# Side-chain swaps in a minibinder against PTS sugar transporter subunit IIA

The starting design is a 77-residue helical minibinder that lays its second and fourth helices against a mostly helical surface of PTS sugar transporter subunit IIA from Erysipelothrix sp.

Target sequence: MVGIIVVGHGEFAKGVSSSVELIAGKQENYETIDFTSDITPEVLSEKIEEAIVRLNNEVGILVFTDLKGGTPFKEAAESSLKHDNVKVIAGTNIAMLLEAALMRVSVTDITHFAKSLVETGKDQVDYFDIDAFK

Starting binder sequence: QRLEEEFARLYERYAEEHPNDRAGRLAALIAANYRWRRGDGRAAIELLRRYLDRIDDPEFAESLRRQIAYLEERLRQ

Predicted structure:
């Protein structure tokens, strides 16, 4: 089963994952890491690597980060270079995480899955256009 | 409970009406998961099988077949 790690600034990871639990239920093999002001990038890197080791499996691990190019993303990307089956996503929203949580048992190609989840995330970003509903 | 049931039915209807949109994909997954979590595993599988019949993306259809097979095995246990 694909492991899920969510890493973000402040309580992004905890906050977005509370919505995942509400909608999809309790999640196994799913960890959150908060990059708060009281930890350094080096400590964050250690937490990410420890989570990768705990969740390691034959299919792989997805690391979801908030801002592209932010410290969570950079540390996760660096960790992913040490492992064959770790893929990193940035710009995470609840739609990506919900699809990941609900489809991960069927995944055999983690790279393809990561790319598909990015497309789901993009698709779910929109605004209400009342003229589209008339 | 009644509101949760109605919520799941709305998601199922959305998936039936928009089977090849990514929003329809997500709606089907949420609706089936709701039935599974309530102990209605057969209903969850039947929902996914009906949805599978409407999908035109062969790679997603194959992934969904694997998901259904996994759920069927879990239900036998």
């Amino acid at each position: 089963m694909v492991g899920i790690i969510v890493v973000g600034h402040g309580e992004f990871a905890k906050g977005v994952s509370s919505s995942v639990e509400l909608i999809a239920g309790k999640q196994e093999n799913y960890e959150t890491i908060d990059f708060t002001s009281d930890i350094t990038p080096e400590v964050l890197s250690e937490k990410i690597e420890e989570a990768i080791v705990r969740l390691n499996n034959e299919v792989g691990i997805l690391v979801f980060t908030d801002l592209k190019g932010g410290t969570p993303f950079k540390e996760a990307a660096e960790s992913s270079l040490k492992h064959d089956n770790v893929k990193v996503i940035a710009g995470t929203n609840i739609a990506m995480l919900l699809e990941a949580a609900l489809m991960r048992v069927s995944v055999t190609d983690i790279t393809h899955f990561a790319k598909s989840l990015v497309e789901t995330g993009k698709d779910q970003v929109d605004y209400f256009d009342i003229d589209a509903f008339k | 409970q009644r509101l949760e049931e109605e919520f799941a039915r709305l998601y199922e209807r959305y998936a039936e009406e928009h089977p090849n949109d990514r929003a329809g994909r997500l709606a089907a997954l949420i609706a089936a998961n709701y039935r599974w979590r309530r102990g209605d595993g057969r209903a969850a599988i039947e929902l996914l099988r009906r949805y599978l019949d409407r999908i035109d993306d062969p790679e997603f259809a194959e992934s969904l077949r694997r998901q259904i097979a996994y759920l069927e095995e879990r239900l036998r246990q």

On binder helix 2, R22 hydrogen-bonds to target S116 and T120 and lies against E119 and D123. Binder L26, L29, I30 and N33 cover a largely nonpolar patch made of target I23, A95, L98, E99, L102 and M103, while binder R37 reaches target A24 and G25. From helix 4, binder E59, F60, S63, R66, Q67 and Y70 meet the target between L102 and H112.

All structures here are modelled, and every effect on binding comes from a calculation on the interface rather than from a measurement. Each trial modifies the parent sequence, meaning the best design up to that point, and is compared with it.

## Trial 1: R22T

With R22T on helix 2, predicted affinity stays about level. Threonine gives up the arginine's hydrogen bonds to target S116 and T120, but bonds to D123 and Q124 and still rests against T120. Binder R25 also gains a salt bridge to target E99. The new bonds plausibly offset the lost ones, and the swap is not kept.

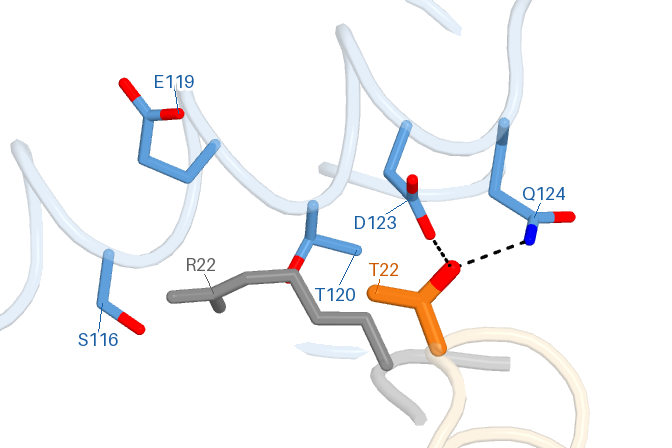
R22T beside target S116, E119, T120, D123 and Q124, with the old side chain in gray, the new one in orange and target residues in blue. Here and below, any dashes link polar atoms that lie close in one sampled model; the description keeps to bonds found in a majority of the models.

## Trial 2: L26I/N33L

Predicted affinity falls sharply for L26I/N33L, both on helix 2. Binder L26 lies against target A95, L98 and E99, whereas isoleucine retains only A95 of these and turns toward T120 and Q124. Leucine at 33 keeps target L102 and adds A24, while binder R37 loses its contact with A24 and G25. Isoleucine branches closer to the backbone and may fit the patch less well, but either swap could be responsible.

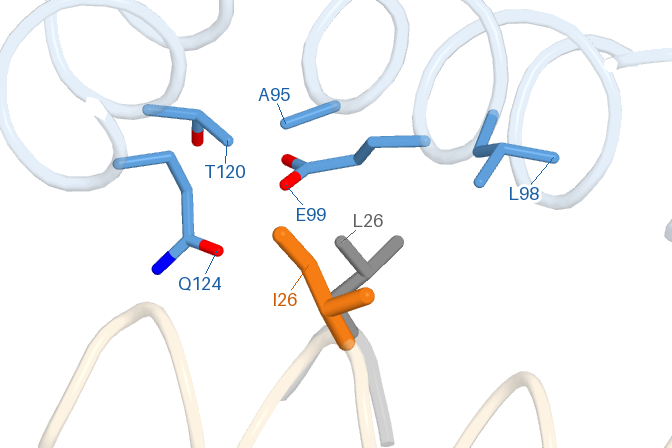
L26I with target A95, L98, E99, T120 and Q124.

## Trial 3: A23R/R50Y

The pair A23R/R50Y lowers predicted affinity. On helix 2, alanine 23 only grazes the target, while arginine forms salt bridges with target D123 and D126 and a hydrogen bond to the D123 backbone. Position 50, on helix 3, has no lasting target contact with either side chain. Binder D21 now sits close to target D123, and repulsion between these acids may outweigh the added bonds, although an effect of R50Y on the binder itself cannot be excluded.

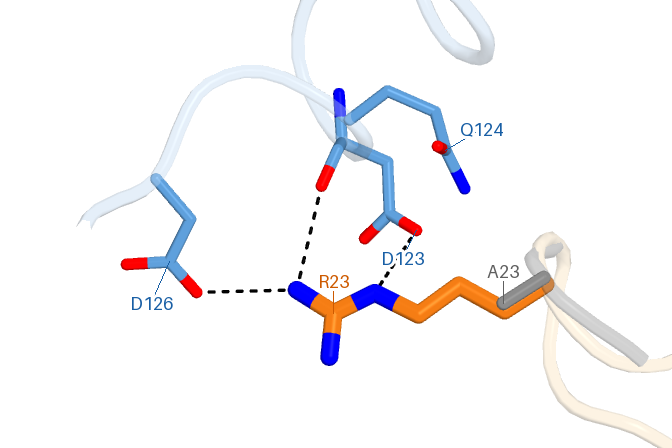
A23R with target D123, Q124 and D126.

## Trial 4: Q67Y

Q67Y, on helix 4, leaves predicted affinity essentially unchanged. Glutamine hydrogen-bonds to the backbone of target L102 and touches M103. Tyrosine loses that bond and spreads its ring over L102, M103 and V105, apparently an even exchange of polar contact for nonpolar surface. The parent sequence keeps Q67.

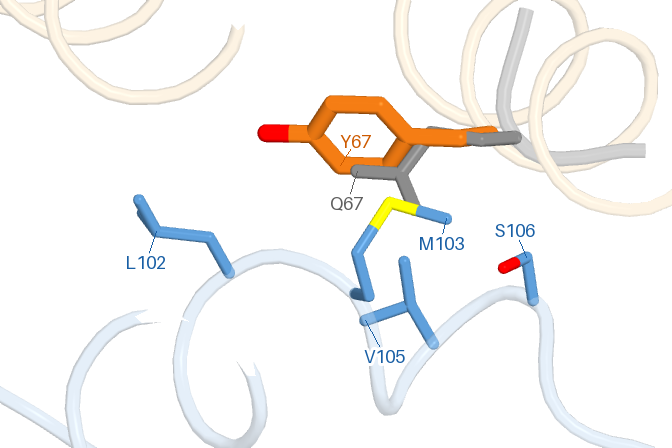
Q67Y with target L102, M103, V105 and S106.

## Trial 5: A23V

Predicted affinity hardly moves with A23V. Like alanine, valine only brushes target D123 and Q124. A slightly larger nonpolar group seems to have little to gain at this polar edge, and it is not carried forward.

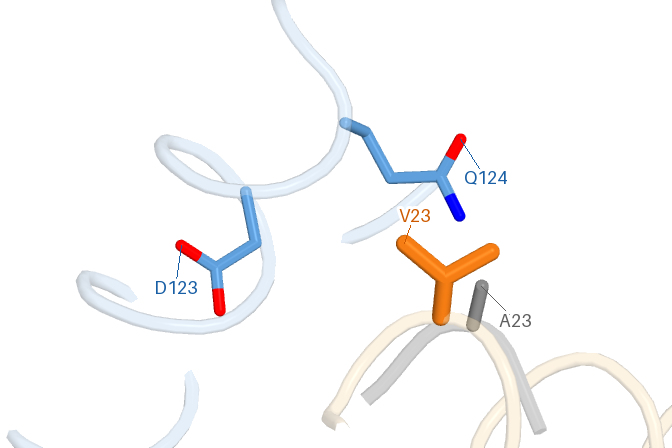
A23V near target D123 and Q124.

## Trial 6: R22N

R22N brings a large fall in predicted affinity. Asparagine remains against target T120 and D123 and bonds to the E119 backbone, but the hydrogen bonds to S116 and T120 disappear. Gains elsewhere, including the salt bridge from binder R25 to target E99, do not compensate. Shortening alone cannot be the explanation, since threonine is tolerated. The difference may be that asparagine lacks threonine's replacement bonds to target D123 and Q124.

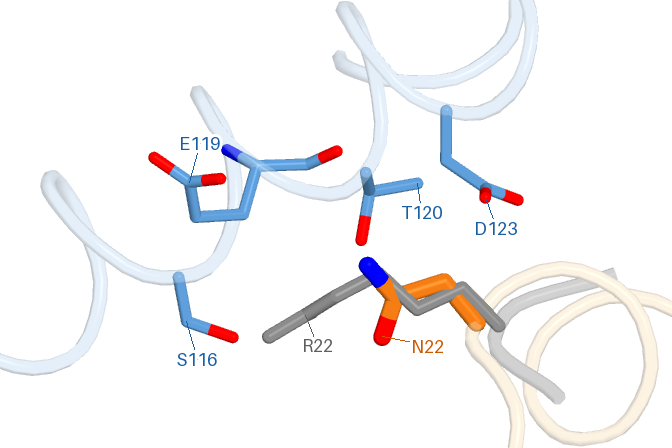
R22N with target S116, E119, T120 and D123.

## Trial 7: R22Q/R66L

Under R22Q/R66L, predicted affinity falls steeply. Glutamine at 22 touches target T120 and D123 without hydrogen-bonding to either. On helix 4, leucine at 66 loses the arginine's bond to the backbone of target S106 and its contact with T108. Both helices thus give up polar attachments, and the cost cannot be divided between them.

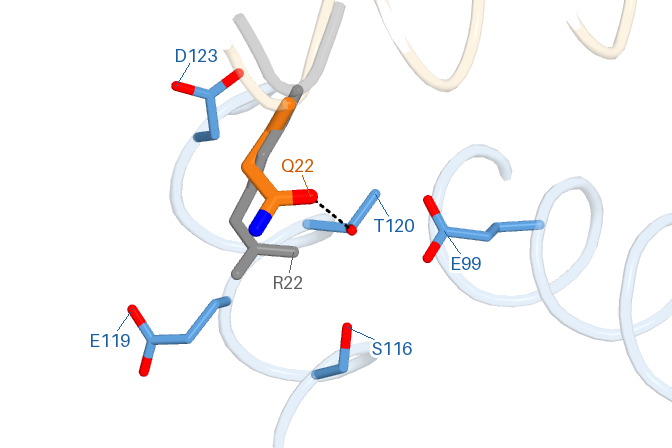
R22Q with target E99, S116, E119, T120 and D123.

## Trial 8: S63T

S63T makes no appreciable difference to predicted affinity. The serine, on helix 4, hydrogen-bonds through its backbone to target S106, while threonine instead rests against M103 and S106. The extra methyl group may repay the lost bond without adding more, and the parent sequence stands.

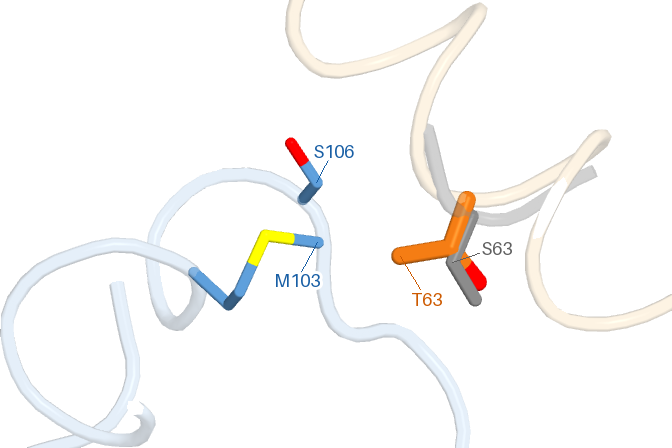
S63T with target M103 and S106.

## Trial 9: Q67H

Predicted affinity rises with Q67H. Histidine keeps the contact with target M103 and trades the bond to the L102 backbone for a hydrogen bond and close contact with S106. Elsewhere, binder Y70 gains contact with S106 and binder R25 pairs with target E99. Against this, binder R22 loses one bond to target S116, F60 leaves target M103, and R66 loses its bond to the target S106 backbone.

A compact ring that can hydrogen-bond seems to suit this border between methionine and serine better than the bulkier tyrosine, which makes no such bond here. Q67H enters the parent sequence.

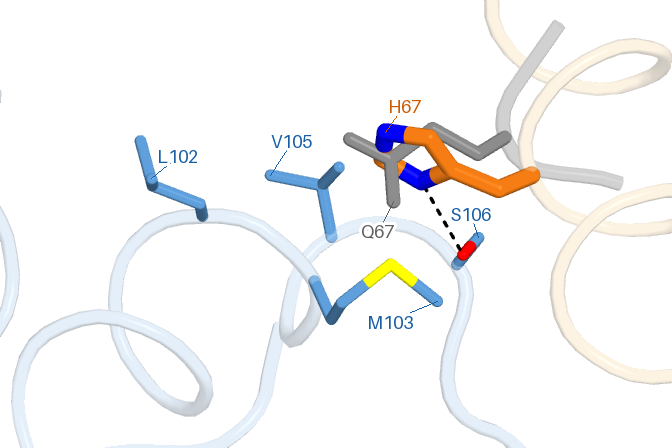
Q67H with target L102, M103, V105 and S106.

## Trial 10: I30L/R66K

I30L/R66K causes predicted affinity to fall. On helix 2, leucine at 30 meets target L102 in place of I23. Position 66 scarcely reaches target S106 and T108 as either arginine or lysine. Binder R25 also loses its salt bridge to target E99, and binder R22 no longer presses against target T120. The contacts point toward the altered shape at position 30, but the trial does not isolate it.

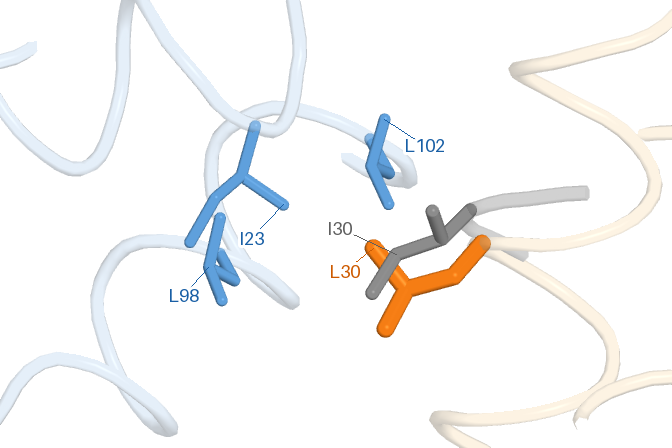
I30L with target I23, L98 and L102.

## Trial 11: R22Q/I30L

A large fall in predicted affinity follows R22Q/I30L. Glutamine stays alongside target E119, T120 and D123 but makes neither of the arginine's bonds to S116 and T120. Leucine at 30 again leaves target I23, this time for L98, while binder L26 loses L98 and binder L29 loses target L102. Both the polar and the nonpolar parts of helix 2 appear less well seated.

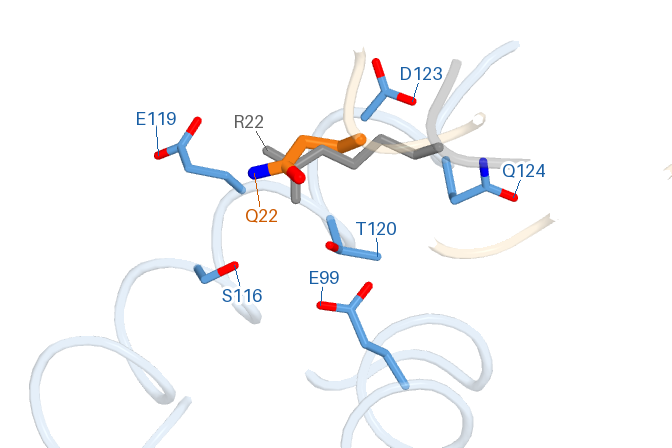
R22Q with target E99, S116, E119, T120, D123 and Q124.

## Trial 12: R22H/Y70Q

With R22H/Y70Q, predicted affinity falls far below that of the parent sequence. Histidine at 22 preserves much of the arginine's footprint, including the hydrogen bond to target T120, but not the bond to the S116 backbone. On helix 4, glutamine at 70 only skims target V105 and S106, which the tyrosine ring covers. Loss of that broad surface and loss of the backbone bond may both contribute.

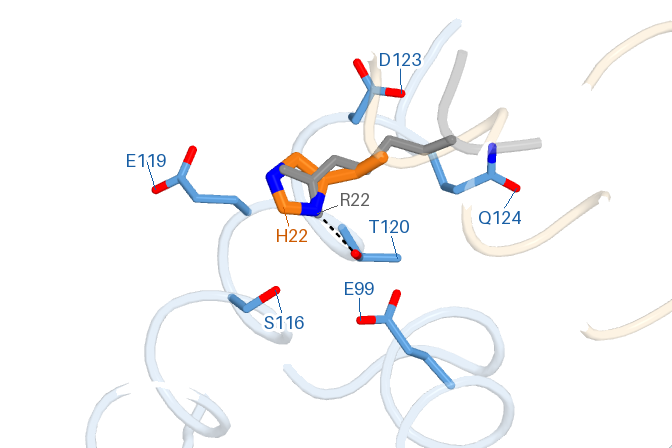
R22H with target E99, S116, E119, T120, D123 and Q124.

## Trial 13: E59R

Predicted affinity holds steady with E59R on helix 4. Glutamate and arginine each hydrogen-bond to target H112, and arginine also lies against it. Histidine can donate or accept a hydrogen bond, which may explain why reversing the charge matters so little. The parent sequence retains E59.

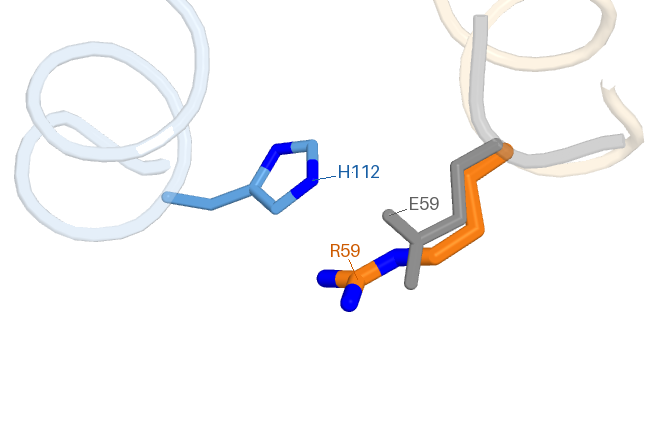
E59R beside target H112.

## Trial 14: A23S/H67P

For A23S/H67P, predicted affinity falls. Serine at 23 adds hydrogen bonds to target D123 and Q124. Proline at 67 still touches target S106 but loses the hydrogen bond to it and the contact with M103, and binder Y70 also slips off S106. Proline lacks the backbone NH that a helix relies on, making it the likelier cause, though neither swap is tested alone.

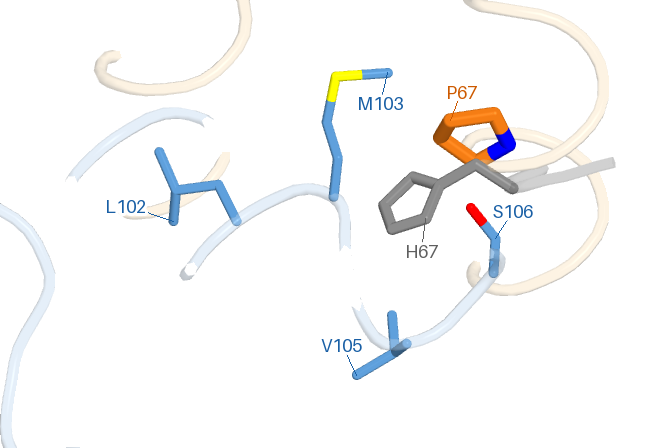
H67P with target L102, M103, V105 and S106.

## Trial 15: P58K/S63D

P58K/S63D, both on helix 4, raises predicted affinity. In the parent sequence, serine 63 makes only glancing contact with target M103 and H112, whereas aspartate hydrogen-bonds to H112. Binder F60 also regains its contact with target M103. Position 58 has no persistent target contact before or after.

A carboxylate is a good partner for histidine and offers the most direct explanation, but replacing proline could also change how the helix sits. Both swaps join Q67H in the parent sequence.

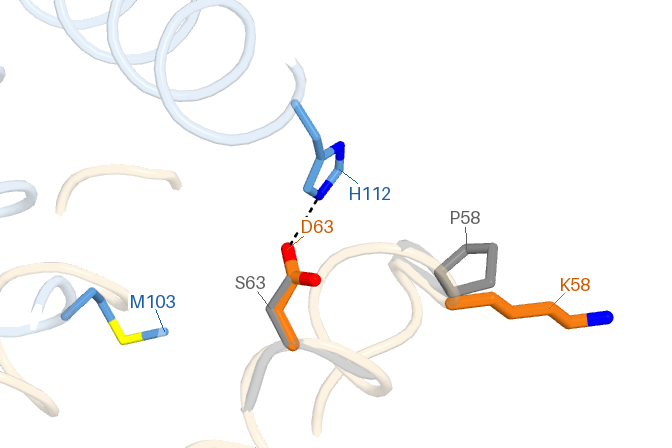
S63D and P58K, shown with target M103 and H112.

## Trial 16: R2G/E59D

R2G/E59D has little effect on predicted affinity. Position 2, on helix 1, does not engage the target in either form. Glutamate 59 now simply rests against target H112, and the shorter aspartate hardly reaches it; binder R22 also loses some contact with target T120. With binder D63 available to bond to H112, position 59 seems to matter little. Neither swap is retained.

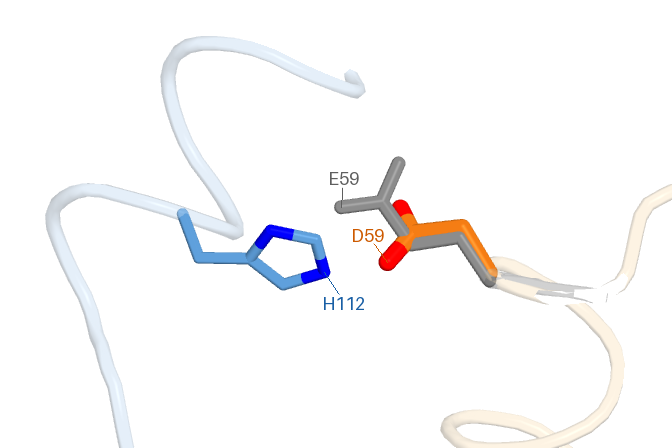
E59D beside target H112.

## The final design: P58K/S63D/Q67H

The best design is the one from trial 15, carrying P58K/S63D/Q67H. Its predicted affinity is far above that of the starting design, and its interface is modelled with confidence.

Final binder sequence: QRLEEEFARLYERYAEEHPNDRAGRLAALIAANYRWRRGDGRAAIELLRRYLDRIDDKEFAEDLRRHIAYLEERLRQ

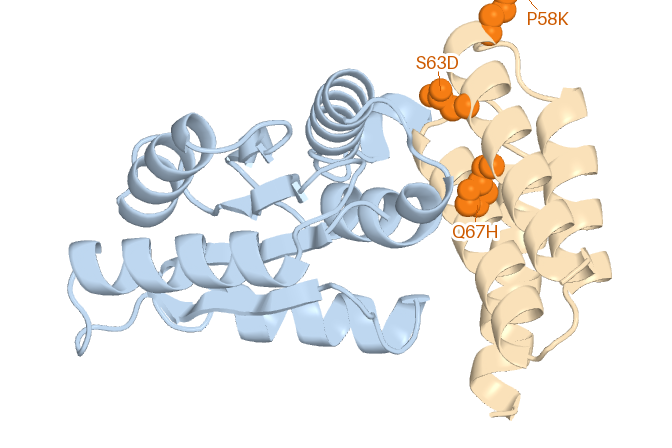
The whole final complex, with the target in pale blue, the binder in pale orange and the side chains of P58K/S63D/Q67H as orange spheres.

## What the predictions favor against this target

On binder helix 2, the predictions favor a nonpolar core flanked by polar attachments. Binder L26, L29 and I30 cover the patch around target I23, A95, L98, L102 and M103. At one end, binder N33 and R37 bond to the backbone of target A24. At the other, binder R25 pairs with target E99, and R22 bonds to target S116 and T120. Position 22 appears to need several hydrogen bonds: arginine supplies them, and threonine, using different partners, is the only tested replacement that matches it.

On helix 4, the favored arrangement is a small hydrogen-bonding ring at 67 facing target S106, aromatic side chains at 60 and 70 over target M103 and V105, and aspartate at 63 facing target H112, the last tested only together with lysine at 58. Binder position 59 tolerates either charge.

The predictions argue against asparagine at 22. From paired swaps, and so with less certainty, they also disfavor glutamine or histidine at 22, exchanging leucine and isoleucine at 26 or 30, leucine at 33, proline at 67 and loss of the ring at 70. Extra bonds at the edge, as from binder position 23, bring no predicted gain in designs that also put like charges together or disturb the contacts of helix 4.